The starting design was a 65-residue minibinder against an FkbM domain-containing methyltransferase from Helicobacter.

Target sequence: MQIRGGGGGIHLSNLFSLGVEVVEKFIDKHNIHELLEMCLYKDMDVFCIDIDGNDYYMMKLFLDSGFSPSIIVAEYNSTYGPDKSITIQYRDDFSYSLAHPTMLYYGVSVEAWRRLLGKYGYKFITCDSRGVNVFFAKVDRFEQEFLDNIKGLAYQENFYELRKFKLPNHERFKLIENMEFVEIS

Starting design: RAYIVFLALSPRVDRDDEESVARGYKAFRSVMRPFSDISDEQIDLLFEGLYGRLPSEEMLRRLAR

This is the structural model for those sequences.
């Protein structure tokens, strides 16, 4: 089952031809249980989250509900850098386009994802080459030797944001450093 | 608004059924490729790690018909 909204992405007809079900729904902490009740399995093969804002909090609610996908794909914000463990303050009506003129205040750092998902038994695998999504694997679903031999990118700058701002992550972060961040330990 | 993407394939890829493996592989790639620029090599490694095998090119060609 796939749920999408917002701009640019996968054509729904292509997914239907492969037997993938798609549900279009706006998700917040008050209604996520409705989506979760639609799932027949808590250990689906792949779970992807990309909501440009409250991603950390929705992922945590998903995992706390007992779901254990084999692979997690999560959008991260490279503007936060490779080392800071932060996310935004949660808001039901969060919109990154209204939160800050740069549209850089959203989502989750790579390190915050590593810490959250590590607590649920996930190993970091890689960032993608365009700096949009990070990949994690459920350790008990893979042979340890296989996981130990996967090579990946520990960190990758978002290609679109580098082109738009022409600034590395630490300089882009200065544009939003006065916003409120939640540190993930 | 908040949007979540799930991949909910059939219950499990049956690693003893070559067609099931090939169908699962095509679905796996169709989800993994559009959301990221992960390499084909990493996709294959993850799929093989999860299901124990890769589909034959012959079976993939049959499914493309």

The binder's N-terminal stretch paired with a target strand at Val46 and Cys48. Its two helices covered a hydrophobic patch including target Ile71 and Phe135, and the loop between them reached target Ser129 and Arg130. All structures and outcomes here were computed, not measured. Each round was compared with the parent sequence, the best design up to that point.

## Round 1: Ile4Val/Leu50Ile

The Ile4Val/Leu50Ile variant was predicted to bind less strongly. Binder Ile4 had nestled among target Ile27, Leu35, Phe47 and Ile49, whereas the shorter valine only grazed the surface. Binder Ile50 kept target Phe142, but the pose shifted and two backbone hydrogen bonds to the target strand disappeared, a plausible source of the loss.

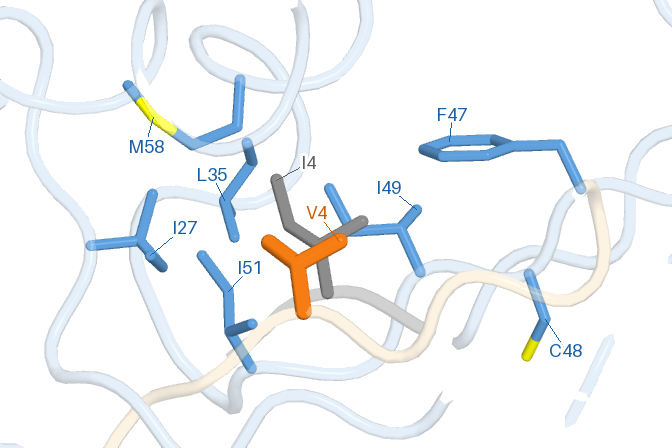
Ile4Val near target Ile27, Leu35, Phe47 and Ile49, with the old side chain gray, the new one orange and target residues blue. Only one of the repeated predictions is pictured each time, with dashes for its possible hydrogen bonds; the text follows the consensus of the predictions, so the two can differ.

## Round 2: Pro11Val/Ser30Leu/Asp37Trp

Pro11Val/Ser30Leu/Asp37Trp was predicted to leave an equally good binder. Val11 traded target Tyr41 for Gly19, and Leu30 reached target Leu15. Trp37 gave up the salt bridge to target Arg130 but lay against that loop and kept backbone bonding to Ser129, perhaps compensating.

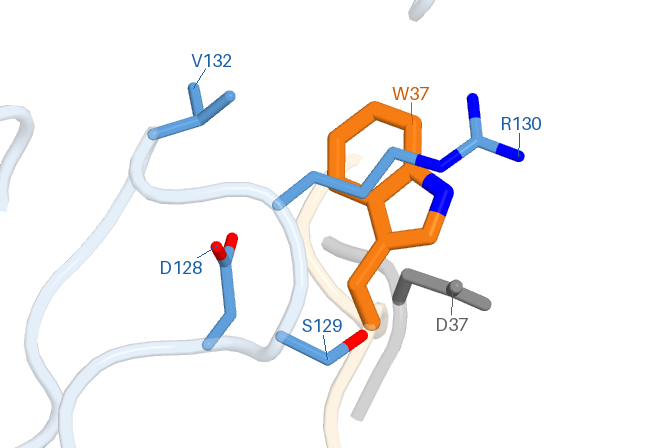
Asp37Trp beside target Asp128, Ser129, Arg130 and Val132.

## Round 3: Val5Ser/Leu7Trp/Gln42Met

Val5Ser/Leu7Trp/Gln42Met improved predicted binding and was carried forward. Ser5 kept the backbone bond to target Cys48, while Trp7 added one to target Asp45. Met42 exchanged a hydrogen bond to target Lys151 for packing against Thr126 and Ile150, a natural fit for a flexible, nonpolar side chain. Any of these mutations could have contributed.

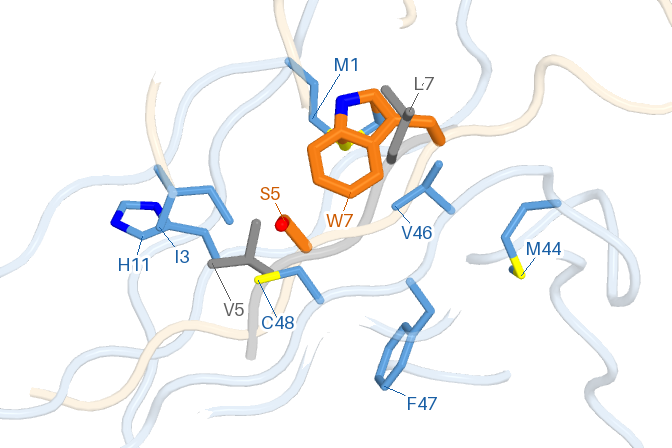
Leu7Trp and Val5Ser along target Val46, Phe47 and Cys48.

## Round 4: Met32Leu/Phe35Arg

The Met32Leu/Phe35Arg variant was expected to bind about as strongly as the parent sequence. Leu32 held target Phe135 but lost Val46. Arg35 kept the backbone bond to target Asn133 and formed a salt bridge with Asp50, though repulsion from nearby target Arg4 may have offset that.

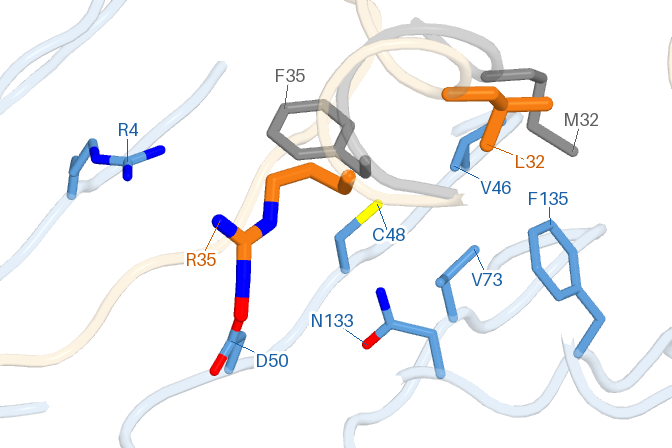
Phe35Arg and Met32Leu with target Arg4, Asp50, Asn133 and Phe135.

## Round 5: Ser5Thr/Ser10Asp

Ser5Thr/Ser10Asp left the binder about as good in the prediction. Thr5 made the same bond to target Cys48 as serine had, using backbone atoms the two share. Binder residue 10 went from no stable contact to merely brushing target Tyr41.

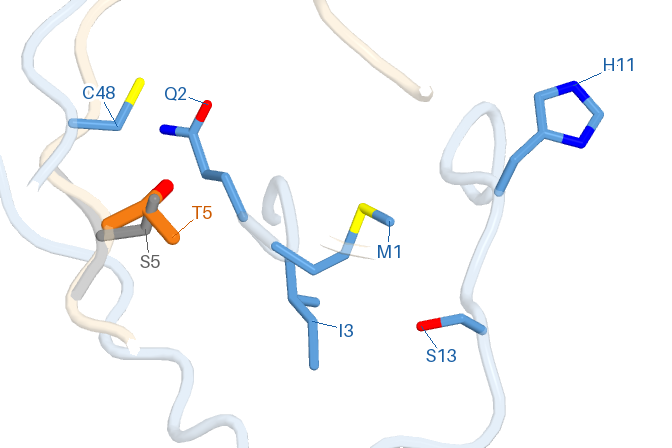
Ser5Thr near target Ile3 and Cys48.

## Round 6: Phe35Leu/Ser36Asp

Phe35Leu/Ser36Asp weakened predicted binding. Leu35 moved from target Cys48 to Val73 and Phe135, losing the backbone bond to Asn133. Binder Ser36 had touched target Asp128 and Phe135 and hydrogen-bonded to Asn133, but aspartate held none of these. Extra negative charge near target Asp128 may have been unwelcome.

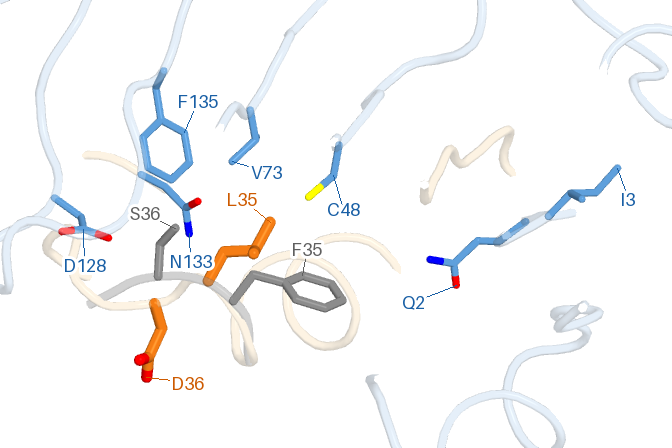
Phe35Leu and Ser36Asp near target Val73, Asp128, Asn133 and Phe135.

## Round 7: Pro34Phe

The Pro34Phe variant was predicted to bind more strongly, and it became the parent sequence. Proline had made no lasting contact from this spot in the first helix, whereas phenylalanine reached target Ile10. This single mutation likely helped by burying more hydrophobic surface, and binder Leu9 also gained a backbone bond to target Asp45.

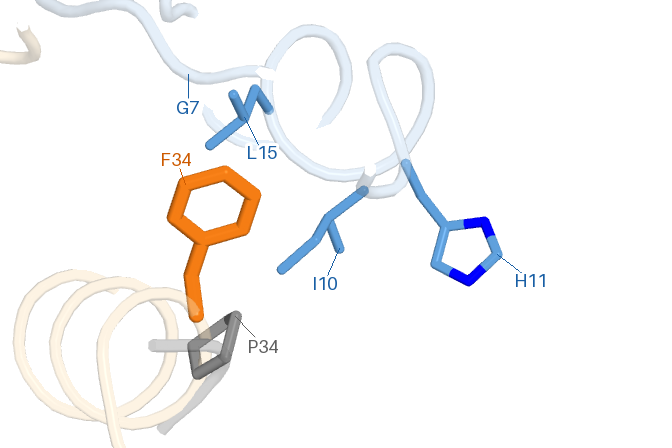
Pro34Phe beside target Ile10, His11 and Leu15.

## Round 8: Phe6Val/Ile38Tyr

Phe6Val/Ile38Tyr was predicted to leave a far weaker binder. Binder Phe6 had spread across a pocket including target Leu35, Cys39, Met44 and Phe47, and the smaller valine no longer reached Leu35. Tyr38 lost isoleucine's contact with target Phe135, while binder Asp37 lost its bond to target Ser129. Both mutations may have loosened hydrophobic anchors.

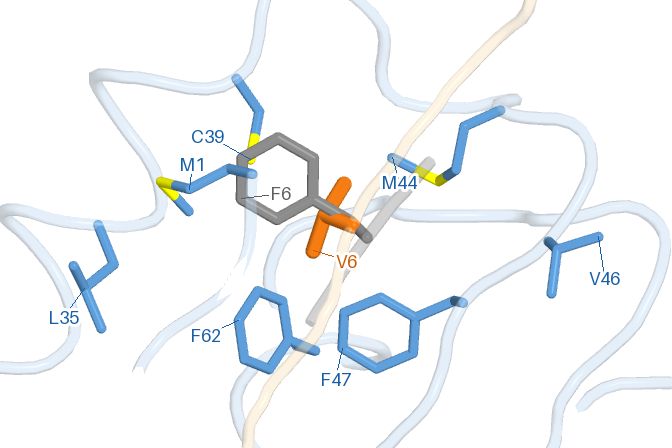
Phe6Val among target Leu35, Cys39, Met44 and Phe47.

## Round 9: Ala27Met/Phe35Glu

Ala27Met/Phe35Glu had no real effect on predicted binding. Met27 gained a contact with target Val20, while Glu35 gave up target Val46 and Val73 but kept Cys48. Like arginine earlier, glutamate preserved the backbone bond to target Asn133, which may have mattered more than the aromatic ring.

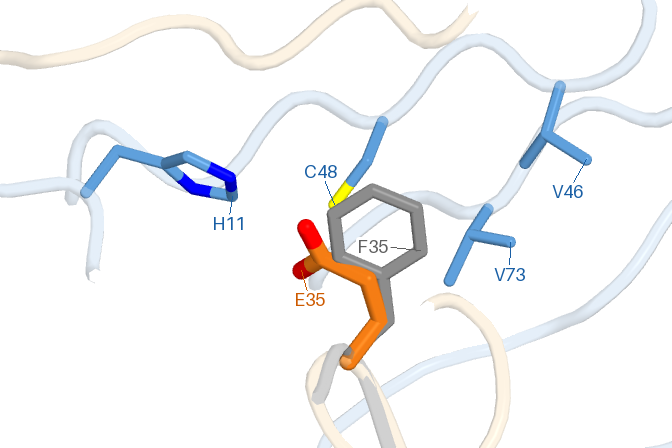
Phe35Glu near target Val46, Cys48 and Val73.

## Round 10: Ala8Met

The Ala8Met variant was computed to bind about as strongly as the parent sequence. Methionine rested on target Tyr41 and Met44, just as alanine had, so the longer side chain found no new partner.

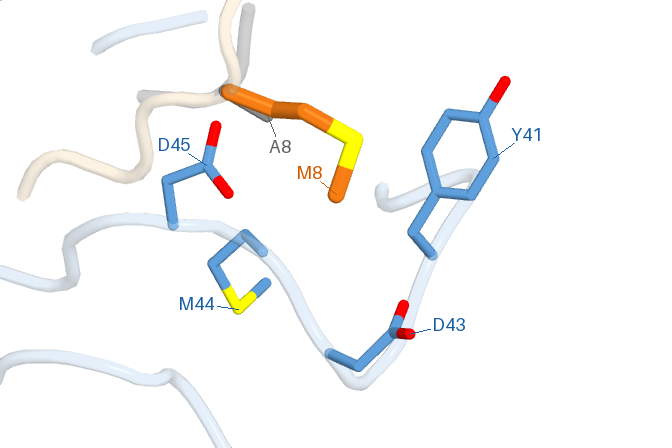
Ala8Met beside target Tyr41 and Met44.

## Round 11: Ile4Phe

Ile4Phe left an equally good binder in the prediction. Phenylalanine kept none of isoleucine's packing against target Ile27, Leu35, Phe47 and Ile49. The pose shifted, breaking backbone bonds to target Cys48 and Asp50 while adding contacts with Tyr41 and Val46. The contacts did not explain why this cost so little.

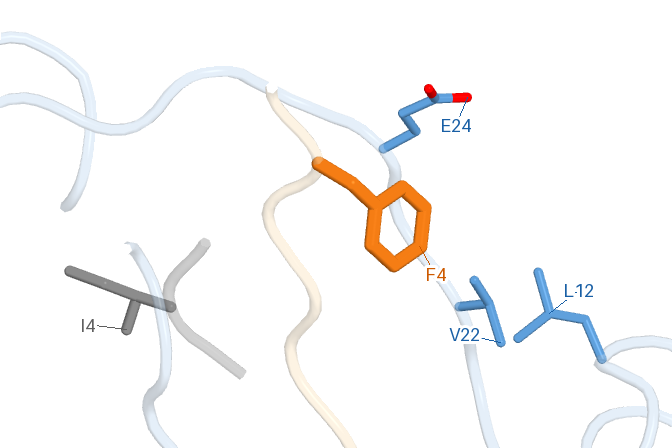
Ile4Phe with target Leu12, Val22 and Glu24, the old binder laid onto the new pose.

## Round 12: Asp37Gly/Leu46Lys

Asp37Gly/Leu46Lys sharply weakened predicted binding, and the complex could no longer be modelled reliably. Binder Asp37 had engaged target Ser129 and Arg130, and binder Leu46 had rested on target Ile71. Glycine may have made the loop too flexible, or lysine's charge may have suited the hydrophobic patch poorly.

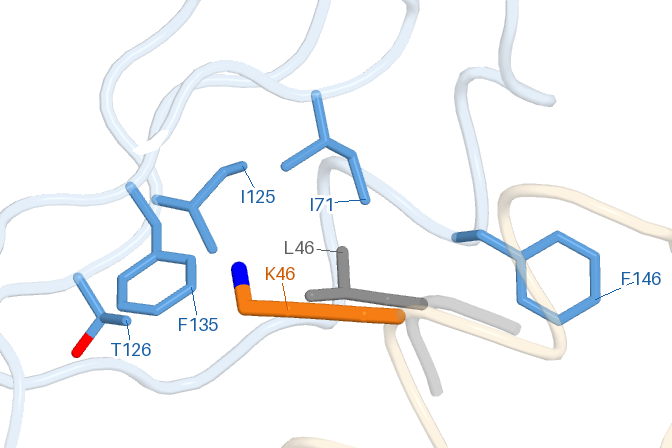
Leu46Lys near target Ile71, Ile125 and Phe135.

## Round 13: Tyr3Gly/Ser10Asn

The Tyr3Gly/Ser10Asn variant was expected to bind more strongly and became the parent sequence. Gly3 lost tyrosine's contacts with target Gly8 and Asp50, while Asn10 settled against target Met44. The binder's strand apparently slid by two residues: Ser5 took over the backbone bond to target Asp50, and Phe6 replaced Ile4 against target Ile27 and Ile49. That new alignment may explain the gain.

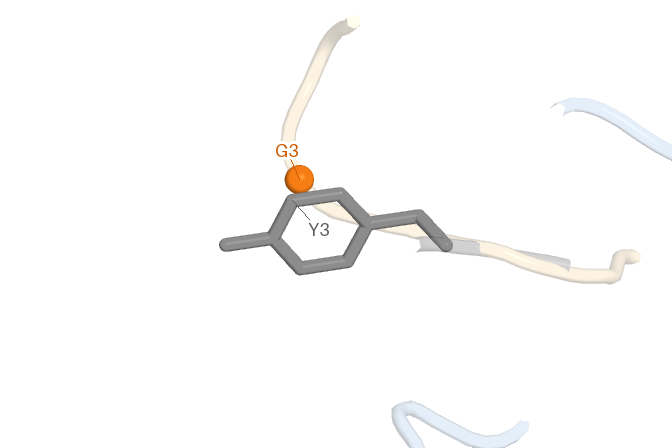
Tyr3Gly, with the old binder laid onto the new pose and no target residue close enough to draw.

## Round 14: Arg1Met/Met42Arg

Arg1Met/Met42Arg was predicted to leave a much weaker binder. Binder residue 1 only skimmed the target in either form, making position 42 the likelier cause. Arginine there lost methionine's packing against target Ile125 and Ile150 and bonded to the backbone of Lys151, much as the original glutamine had.

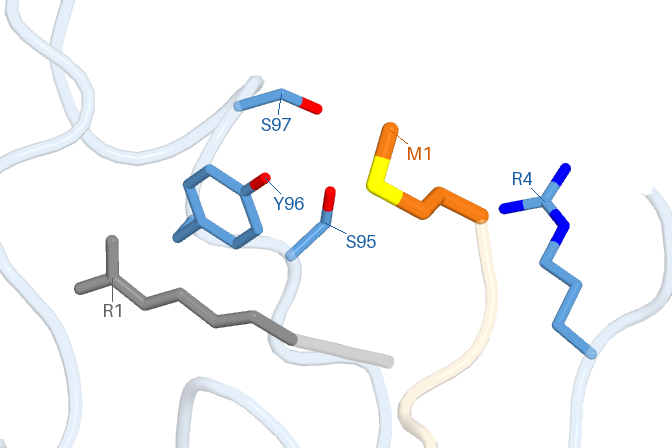
Arg1Met near target Arg4 and Tyr96.

## Round 15: Val31Ile/Ser36Val

Val31Ile/Ser36Val made little difference to predicted binding. Ile31 reached target Leu18 and Val20, and Val36 added target Asn133 to serine's contact with Phe135. Binder Phe28 and Met32 lost hydrophobic contacts, however, possibly cancelling those gains.

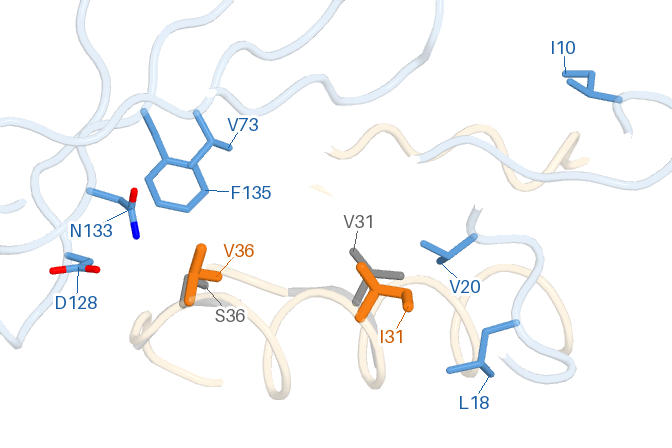
Ser36Val and Val31Ile with target Leu18, Val20, Asn133 and Phe135.

## Round 16: Ala8Met/Pro11Leu

The Ala8Met/Pro11Leu variant was predicted to bind more strongly and was carried forward. Alanine had touched only target Met44, but methionine now also reached Cys39 and Phe47, perhaps because the strand's slide had brought it over that pocket. Leu11 made a backbone bond to target Asp45, where proline, which lacks an amide hydrogen, had only packed. Either mutation could have helped.

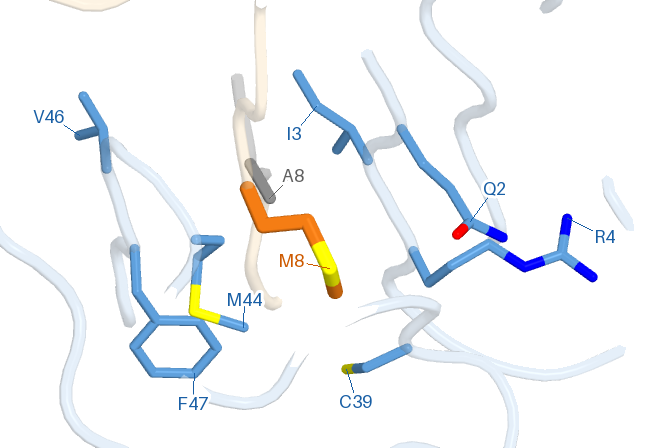
Ala8Met among target Cys39, Met44 and Phe47.

## Round 17: Ser5Arg/Trp7Gly

Ser5Arg/Trp7Gly left a weaker binder in the prediction. Arg5 kept the backbone bond to target Asp50 and added packing there. Gly7 retained its backbone bond to target Cys48 but lost all of tryptophan's packing against Ile3, Val46, Cys48 and Val73, the likelier cost.

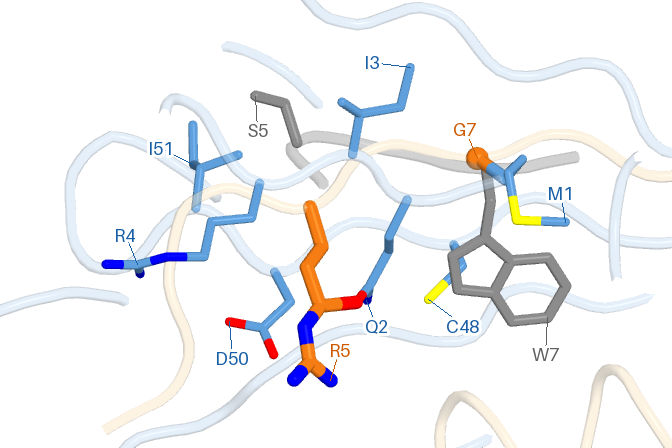
Ser5Arg and Trp7Gly near target Ile3, Cys48 and Asp50.

## Round 18: Ile4His/Trp7Gly

Ile4His/Trp7Gly weakened predicted binding. Binder Ile4 had by now been almost free of the target, and histidine added contacts with target Phe26 and Ile51, including a hydrogen bond. Gly7 again left tryptophan's hydrophobic partners behind. Two losses sharing this mutation suggested that backbone pairing could not replace the large ring.

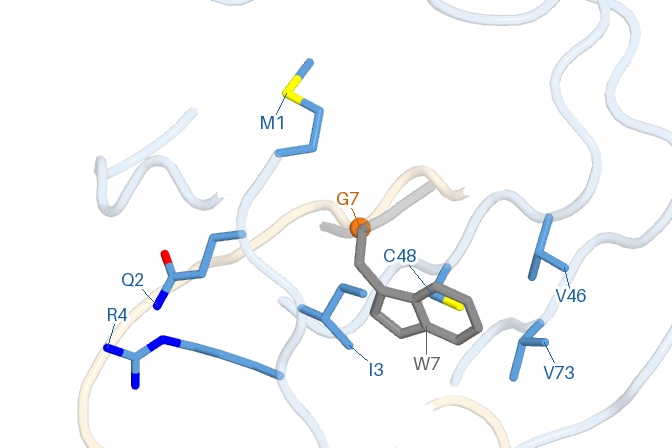
Trp7Gly beside target Ile3, Val46, Cys48 and Val73.

## What the target wants

The best design came from round 16 and carried Tyr3Gly/Val5Ser/Leu7Trp/Ala8Met/Ser10Asn/Pro11Leu/Pro34Phe/Gln42Met. It was predicted to bind far more strongly than the starting design, with a confidently modelled interface.

Final design: RAGISFWMLNLRVDRDDEESVARGYKAFRSVMRFFSDISDEMIDLLFEGLYGRLPSEEMLRRLAR

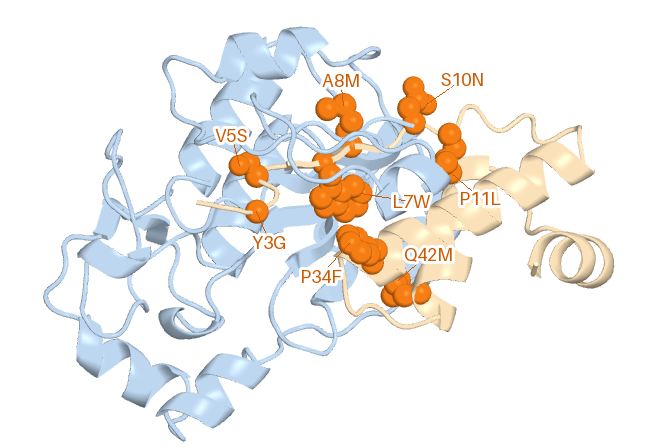
The final complex, with the target pale blue, the binder pale orange and side chains that differ from the start as orange spheres.

The predictions favored a binder strand whose backbone paired with the target from Asp45 to Asp50, anchored by large hydrophobic side chains. Binder Phe6 sat against target Ile27, Leu35, Phe47 and Ile49, Trp7 covered Val46, Cys48 and Val73, and Met8 reached Cys39 and Met44.

In the helices, they favored nonpolar residues: binder Phe34 by target Leu15, Met42 on target Ile125 and Ile150, and Leu46 on target Ile71. The connecting loop did well with binder Ile38 on target Phe135 and backbone bonds from positions 35 and 37 to target Asn133 and Ser129, while those two side chains tolerated some variety.

The predictions argued against shrinking binder residue 6 or 7, putting positive charge at 42 or 46, or placing aspartate at 36, though each was tested alongside another mutation. They also suggested revisiting a position once the strand has moved, since its neighbors on the target change too.